User: What chemical problem does this site on an SCO family protein from Geodermatophilaceae pose for an antibody Fv?

The target sequence is MRRLLLSAALAALVLTGCSSPDESATADGPPASVSADSGALRGLQLAVPLPRPEFTLTDDSGTAYDFLTETEGRPTFLFFGYTTCPDICPTTMADLAVAIRELPAELAGDVRVVFVTTDPATDTGPVLTEFLDHFDTDLPNGFVGLTGTLAEVEAAQRAAKVTVAQDMGRSHSASLQLYGPDDLARVIYVGGSSPDDIVHDLPLIM

The starting Fv is VH: EVQLVESGGGVVQPGRSLRLSCAASGFTFKHFFMHWVRQAPGRGLEWVAVIDPDGSETHYVDSVKGRFTISRDNSKNTLYLQMNSLRAEDTAVYFCASNLNAFSLAIGYWGQGTLVTVSS VL: DIQMTQSPSSLSASVGDRVTITCRASQSIDDNLNWYQQKPGKAPNLLIFAADLLPSGVPSRFSGSGSGTEFTLTISSLQPEDFAAYYCLQFKKSPLTFGQGTRLEIK

Predicted complex (target, then binder):
Amino acid sequence: MRRLLLSAALAALVLTGCSSPDESATADGPPASVSADSGALRGLQLAVPLPRPEFTLTDDSGTAYDFLTETEGRPTFLFFGYTTCPDICPTTMADLAVAIRELPAELAGDVRVVFVTTDPATDTGPVLTEFLDHFDTDLPNGFVGLTGTLAEVEAAQRAAKVTVAQDMGRSHSASLQLYGPDDLARVIYVGGSSPDDIVHDLPLIM
Amino acid sequence: EVQLVESGGGVVQPGRSLRLSCAASGFTFKHFFMHWVRQAPGRGLEWVAVIDPDGSETHYVDSVKGRFTISRDNSKNTLYLQMNSLRAEDTAVYFCASNLNAFSLAIGYWGQGTLVTVSS
Amino acid sequence: DIQMTQSPSSLSASVGDRVTITCRASQSIDDNLNWYQQKPGKAPNLLIFAADLLPSGVPSRFSGSGSGTEFTLTISSLQPEDFAAYYCLQFKKSPLTFGQGTRLEIK
Repeated sequence: MRRLLLSAALAALVLTGCSSPDESATADGPPASVSADSGALRGLQLAVPLPRPEFTLTDDSGTAYDFLTETEGRPTFLFFGYTTCPDICPTTMADLAVAIRELPAELAGDVRVVFVTTDPATDTGPVLTEFLDHFDTDLPNGFVGLTGTLAEVEAAQRAAKVTVAQDMGRSHSASLQLYGPDDLARVIYVGGSSPDDIVHDLPLIM
Repeated sequence: EVQLVESGGGVVQPGRSLRLSCAASGFTFKHFFMHWVRQAPGRGLEWVAVIDPDGSETHYVDSVKGRFTISRDNSKNTLYLQMNSLRAEDTAVYFCASNLNAFSLAIGYWGQGTLVTVSS
Repeated sequence: DIQMTQSPSSLSASVGDRVTITCRASQSIDDNLNWYQQKPGKAPNLLIFAADLLPSGVPSRFSGSGSGTEFTLTISSLQPEDFAAYYCLQFKKSPLTFGQGTRLEIK
């Protein structure tokens, strides 16, 4: 916490992080294949990326929403959760809003956020609208809430490889997946992630 | 980087009590389900208990119900296991672990463990 | 409770061998199964998430398959560092239950 500790830690991080003095010379030589091995992502990286899932649900205005067609080619957060979730779901939505606001303006407009309810009996379109409106004010793209029949939501979870467990008498899951412009999720976020982790990773995926 | 560090293990006589602690860092502790898992010497892994993110719900393996209490202090990023009425069969390395998903029971991250020996 | 039956309990193999380890659940757990590797004196490490998802940093010679009640961990070409204990874990519902473990030893 003192200047000496911060200076030493910053100097060590700077020397370690950016002190490869020949990286400018190797940047002229080697192709971009080096960037994939940095281990720079802070979410759970997948060795075999997940393809963008195919499913159709109903958005919070009552319109059919084909997830693949509506989001393909764009950086997309796909989140499965429910509006009565006590902490992780509202915290995750707030963290996504922070991360998008931290982007350069030209990039922020590319990002999509899709919230799929795991509790469709409670989370109707108006309920989703009310919940999501807390977070997406002044963003270039509003957050999209998706609902449907329980069977349709369960099919979307399977398509997205989201595990559904019965724990403490609840049949829910919550996960956050980040799909890149190449239509692949290379990272997922388990539990709540800090805004710093998402802010760090999002530009690396775009 | 996720780090889980257990402490409080030791040698105790049967019938006595012991409290384990697990200090967590590198993640937002209050969002995670937390677990205790144990391994008797030369034996396999046994799940012991889980606690939800806000500490309101707990589950236990039958062999420890009524004797062990899992708890957490989210302001200190610390998980606890209170072990009462210890028996010889409770002798094990005790691992602190966290889930991978909110509301999922999938164990993702592990501490190094702390040894509890119950012997007379 | 959901019982997990893991087989074999021990296995001797040579470097370069293909190895398979199986877990059977007493009832359907969908894909709610993880695999863990544990080296002597160390904590377990996650090897396979959700039956078949391989985390980055786990060697590609490891793969998982199965759903419902039958699950398989495969090591396509065994390496010296793969001699360890392996466990499956169901997380469909509490109490969470591990398989009995498979000790993989050098032949």

Advisor: The site is mostly loops, mixing exposed hydrophobic side chains with charges and open backbone. A binder must cover the greasy patches without burying polar groups unpaired. All binding effects here are inferred from computed structures, and none has been checked by experiment.

H: and L: mark the binder's heavy and light chains, and target residues have no prefix. Numbering is sequential along each chain. The starting Fv is the initial baseline.

User: What does H:F32->E/H:D52->G/L:A50->L/L:L53->F do?

Advisor: It is predicted to destabilize the complex. In the baseline, H:F32 in CDR-H1 rests on G191 and H:D52 in CDR-H2 on M168, while in CDR-L2, L:A50 grazes T163 and L:L53 meets L50. The candidate has no reliable pose, so the cause is unclear.

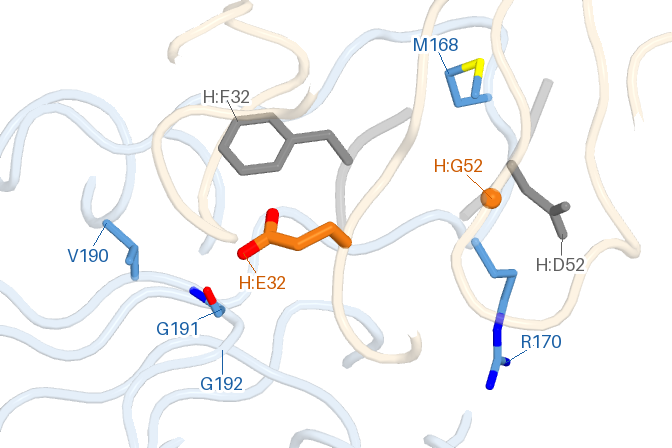
H:F32->E/H:D52->G near M168 and G191, with old side chains gray, new ones orange and target residues blue. Dashes in these pictures mark polar contacts in a single prediction; the text goes by what most predictions agree on, which may be fewer bonds.

User: And H:H31->Y/H:A102->S?

Advisor: Computed binding goes down. H:H31 in CDR-H1 normally hydrogen-bonds to D87 and leans on I88 and T91. H:A102 in CDR-H3 touches I88 and pairs backbones with A174. Both edits add a hydroxyl, but the new pose is too uncertain to blame either.

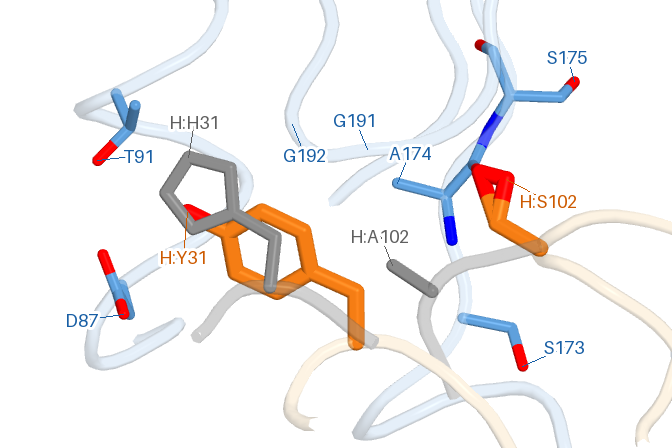
H:H31->Y/H:A102->S near D87, T91 and A174.

User: What about H:H31->L/H:L105->P?

Advisor: Computed binding is about unchanged, so the baseline stays. The pose shifts, and leucine, unable to hydrogen-bond to D87, settles on G191 and G192. In CDR-H3, proline exchanges the old contact with D167 for A165 and M168. Gains and losses may cancel.

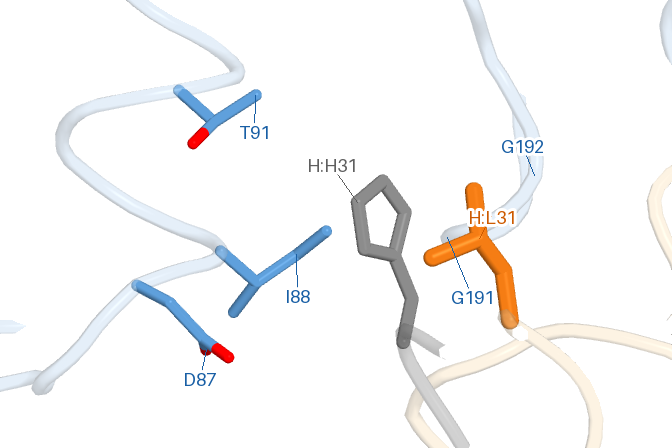
H:H31->L among D87, I88, G191 and G192.

User: How does H:L100->N/H:A102->M/L:N32->T/L:S56->T fare?

Advisor: Predicted stability holds roughly level, and the baseline remains. As the pose moves, H:N100 in CDR-H3 nearly lets go of V190, and H:M102 lies on A174 and S175 without the old backbone bond. H:H31 also leaves I88. In CDR-L1, L:T32 trades a hydrogen bond to V164's backbone for packing on T163, while L:T56 in CDR-L2 adds one to Q45's backbone, perhaps compensating.

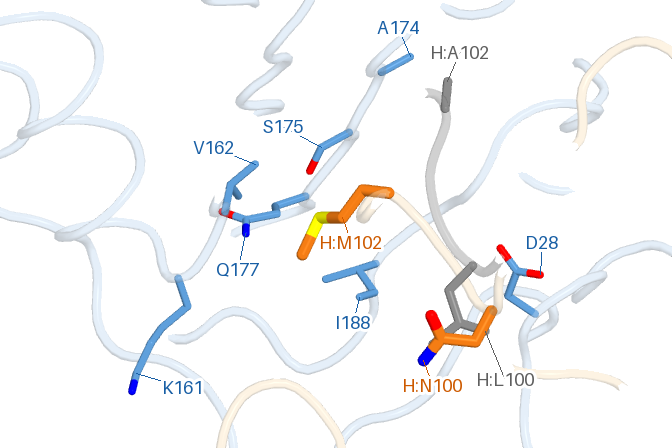
H:A102->M/H:L100->N near A174 and S175, with the old binder laid onto the new pose.

User: What happens with H:N101->K/L:N32->F/L:F49->M/L:D52->P?

Advisor: Computed binding drops sharply. In the baseline, H:N101 in CDR-H3 sits on V190, L:N32 bonds to V164, and framework L:F49 brushes T163 and I188. L:D52 in CDR-L2 forms a salt bridge with K161. No dependable pose emerges, though phenylalanine and proline cannot supply those polar side-chain bonds, which may matter.

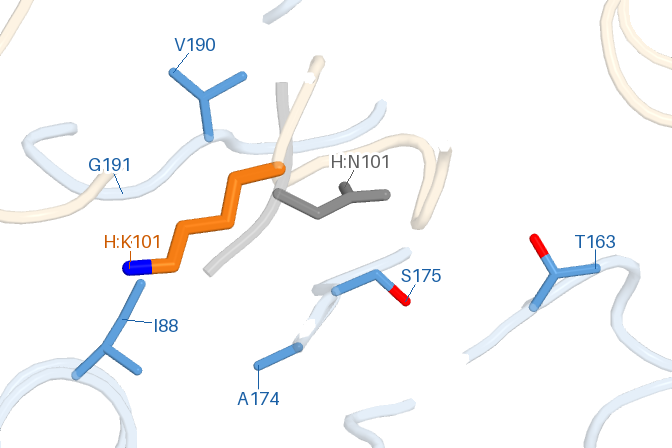
H:N101->K near S175 and V190.

User: And H:D52->I/H:L100->Q/H:L105->R/L:K93->M?

Advisor: This is predicted to destabilize the complex. The original heavy-chain residues contact M168, V190 and D167 respectively, and L:K93 in CDR-L3 skims Q166. Replacing leucines with polar residues could cost packing, but the model cannot place this candidate with confidence.

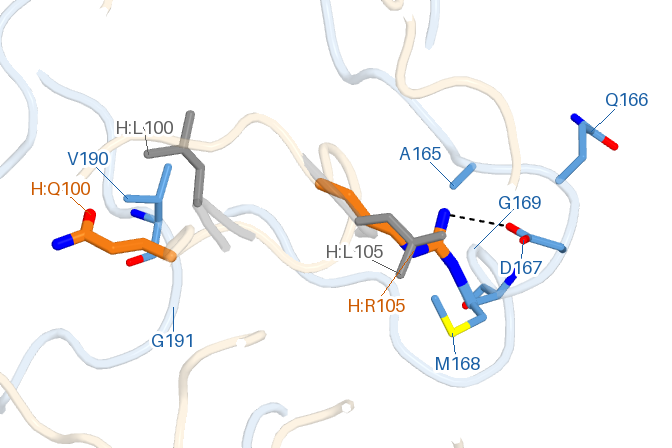
H:L105->R/H:L100->Q near D167, M168 and V190.

User: What does H:N101->I/L:D30->E do?

Advisor: Computed binding goes up, and this becomes the baseline. Isoleucine keeps asparagine's contact with V190, probably offering a better hydrophobic match. In CDR-L1, where aspartate has no steady partner, the longer glutamate just reaches R158 and V164. Either edit could be responsible.

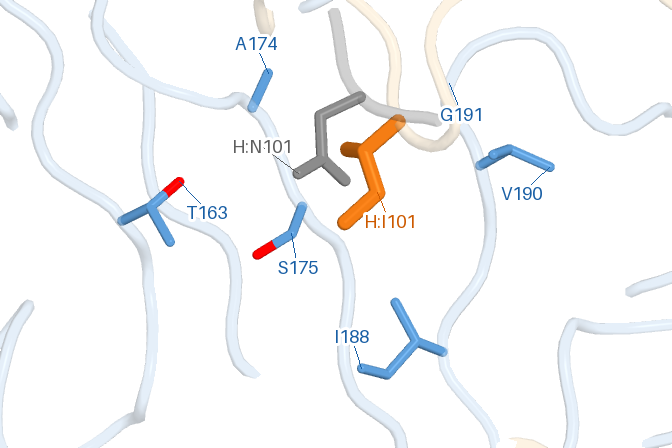
H:N101->I near S175, I188 and V190.

User: What about L:L53->V?

Advisor: It is predicted to stabilize the complex greatly and is carried forward. Valine touches L50 and K161 just as leucine does, but the pose shifts and H:A102 gains a backbone hydrogen bond with V190. The shorter side chain may let the Fv seat better, helping a loop on the other chain.

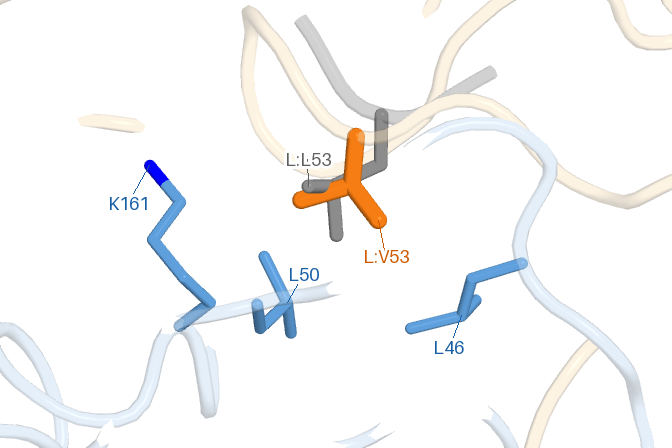
L:L53->V beside L46, L50 and K161.

User: And H:L105->W/L:K93->H?

Advisor: Computed binding falls steeply. Leucine at H:105 now lies on A165 and M168, whereas tryptophan meets A165 and D167. L:93 contacts Q166 either way. The pose moves, and although H:F103 gains V162 and S175, H:V50 loses M168 and the H:A102 bond to V190 breaks. The large ring may be hard to accommodate.

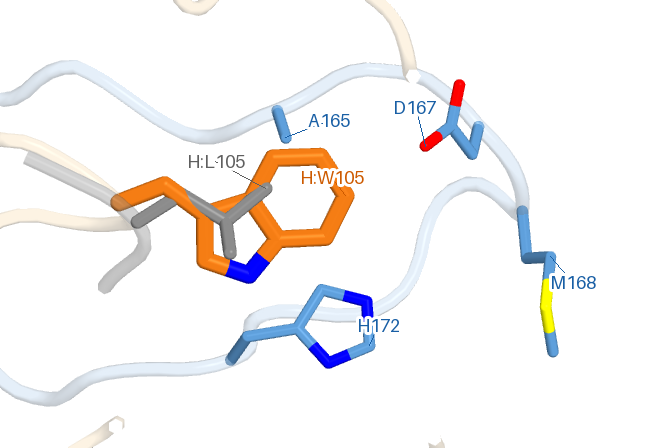
H:L105->W near A165, D167 and M168.

User: How does H:F103->Y/L:L54->A fare?

Advisor: The pair is predicted to stabilize the complex, making a new baseline. In CDR-H3, tyrosine keeps the ring on I88, while the backbone hydrogen bond moves from S173 to H172. In CDR-L2, alanine gives up packing on A47 but retains the backbone bond to it. These contacts do not clearly explain the gain.

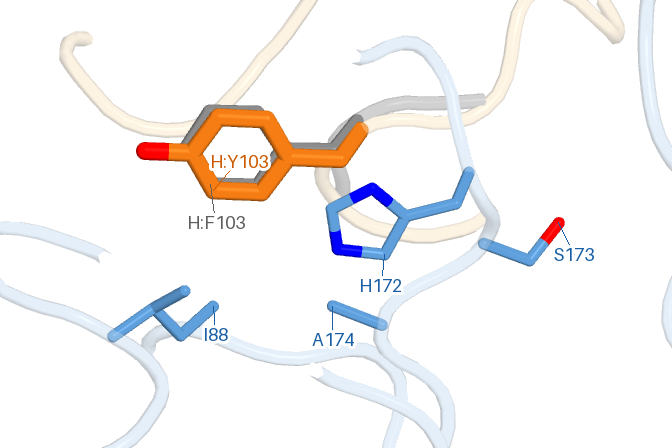
H:F103->Y near I88, H172 and S173.

User: What happens with H:F32->Q/H:E57->F?

Advisor: Computed binding goes down a lot. Glutamine only grazes V190 and G191, where phenylalanine lay against G191. In CDR-H2, H:F57 still meets M168 but cannot make glutamate's hydrogen bond to the G169 backbone. H:V50 and H:H59 lose M168 and H:I101 loses V190, suggesting wider disruption.

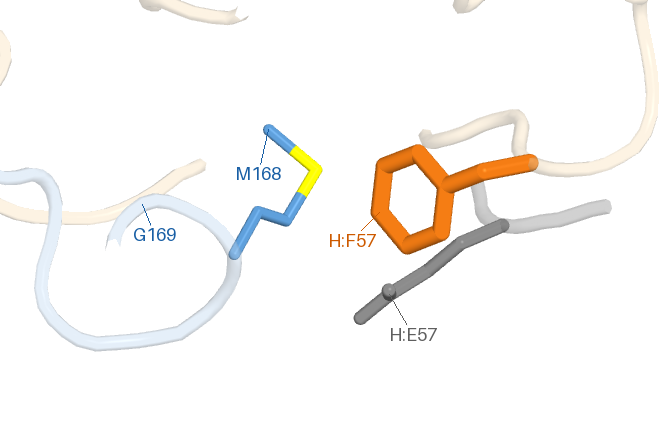
H:E57->F beside M168 and G169.

User: And H:K30->F/H:L100->V?

Advisor: This is predicted to destabilize the complex severely. Phenylalanine in CDR-H1 forfeits lysine's salt bridge with D87. Leucine at H:100 now reaches L44, but the shorter valine only brushes V190. In the shifted pose, H:I101 leaves S175 and V190 and H:A102 loses its V190 bond, so both charge pairing and packing may suffer.

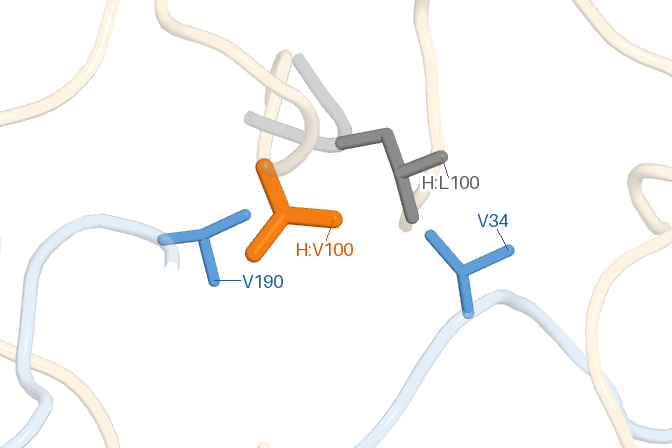
H:L100->V near V34 and V190, with the old binder laid onto the new pose.

User: What does H:H31->Y/L:F91->S/L:K92->R/L:S94->V do?

Advisor: Computed binding rises, and the baseline takes all these edits. Tyrosine preserves histidine's D87 bond and I88 contact while adding packing on D87 and G192. In CDR-L3, L:S91 gives up T163, and L:R92 keeps the bonds to V164 and Q166 while also lying against Q166. L:V94 swaps a side-chain bond to D167 for packing on D167 and M168, retaining its backbone bond.

Broader packing may outweigh the losses, which include H:E57's bond to G169. H:H31->Y also appears in an earlier unfavorable pair, so its effect may depend on context.

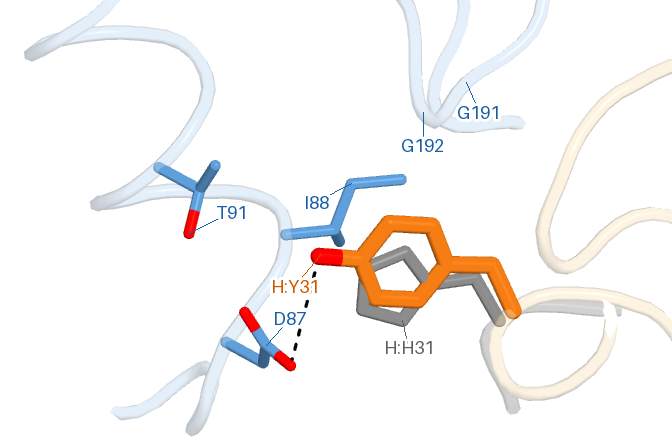
H:H31->Y near D87, I88 and G192.

User: What about H:H59->M/L:V53->R?

Advisor: Computed binding goes down heavily. Methionine in CDR-H2 keeps histidine's contact with M168. Arginine touches L50 as well as K161, but brings a positive charge close to that lysine. Repulsion is a plausible cause, despite hydrogen bonds gained to G169 and S173.

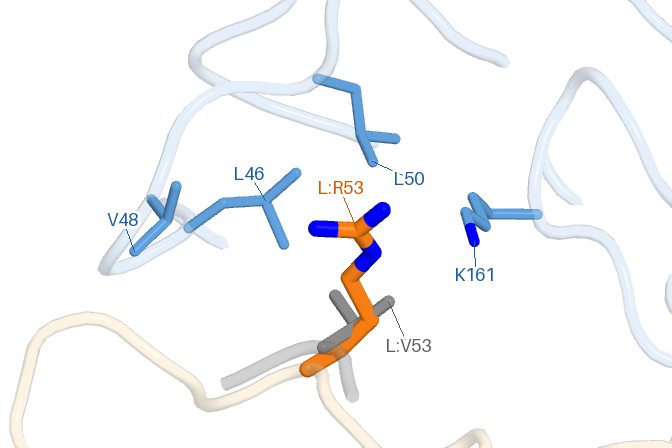
L:V53->R beside L50 and K161.

User: And H:L100->P/H:L105->F?

Advisor: The pair is predicted to destabilize the complex strongly. Proline loses L44 and scarcely reaches V190, while phenylalanine keeps leucine's partners, A165 and M168. The pose shifts, separating H:I101 from S175, H:A102 from the V190 backbone and H:Y103 from I88. Either edit might distort CDR-H3.

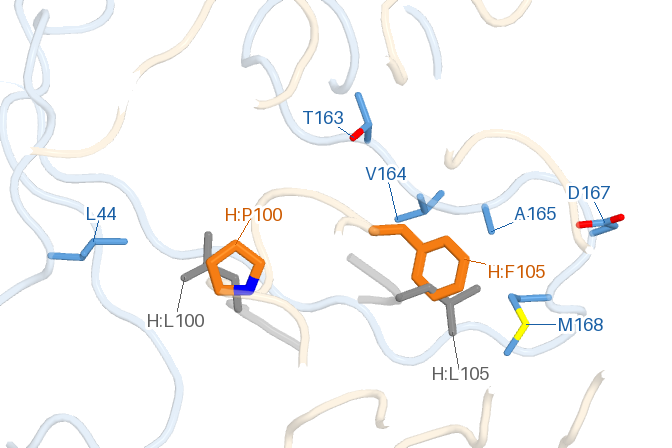
H:L105->F/H:L100->P near L44, A165 and M168.

User: How does H:F33->N/H:Y103->G fare?

Advisor: Computed binding hardly moves, and the baseline stays. Asparagine in CDR-H1 largely gives up phenylalanine's contact with M168, and glycine loses I88, only skimming H172 and S173. H:F32 gains G191, but other contacts with S173 and M168 vanish. The contacts do not explain why losing these rings is tolerated.

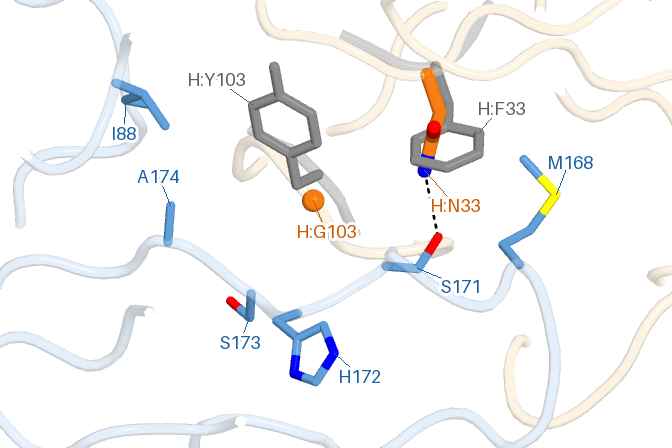
H:Y103->G/H:F33->N near I88, M168 and S173.

User: Which design comes out best overall, and what does this target want?

Advisor: The best combines H:H31->Y/H:N101->I/H:F103->Y with L:D30->E/L:L53->V/L:L54->A/L:F91->S/L:K92->R/L:S94->V. Its computed binding is far stronger than the starting Fv's, and its interface is modelled with confidence.

Its sequence is VH: EVQLVESGGGVVQPGRSLRLSCAASGFTFKYFFMHWVRQAPGRGLEWVAVIDPDGSETHYVDSVKGRFTISRDNSKNTLYLQMNSLRAEDTAVYFCASNLIAYSLAIGYWGQGTLVTVSS VL: DIQMTQSPSSLSASVGDRVTITCRASQSIEDNLNWYQQKPGKAPNLLIFAADVAPSGVPSRFSGSGSGTEFTLTISSLQPEDFAAYYCLQSRKVPLTFGQGTRLEIK

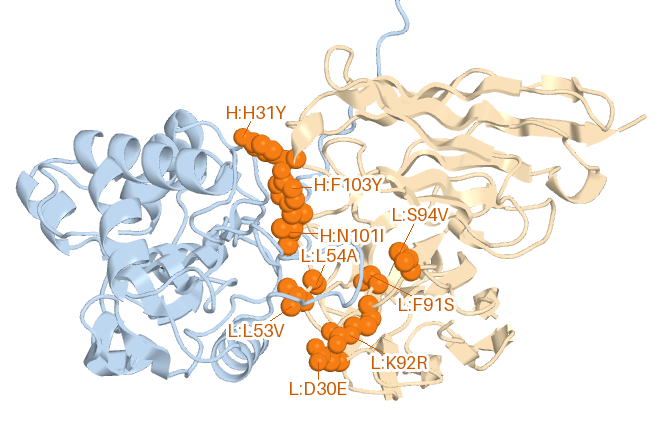
The final complex, with the target pale blue, the binder pale orange and side chains that differ from the start as orange spheres.

The predictions favor a CDR-H3 that pairs H:A102's backbone with A174 and V190, flanked by aliphatic side chains: H:L100 on L44, H:I101 on V190 and H:L105 on A165 and M168. The V190 backbone bond arrives with the largest gain and disappears in several large losses. Backbone bonds from L:A54, L:S56 and L:R92 also hold A47, Q45 and Q166.

Around these, the models favor complementary charges, with L:D31 and L:D52 at K161, L:E30 at R158 and H:K30 at D87. H:Y31 supplies both a hydrogen bond and packing at D87, and H:V50 and L:V94 help cover M168. The clearest preference is compact, neutral valine over leucine at L:53, while the rings at H:33 and H:103 appear dispensable.

The predictions argue against positive charge beside K161, aromatic bulk at H:105, valine or proline at H:100, and removing the salt bridges. Those warnings come from combined edits, so each is tentative.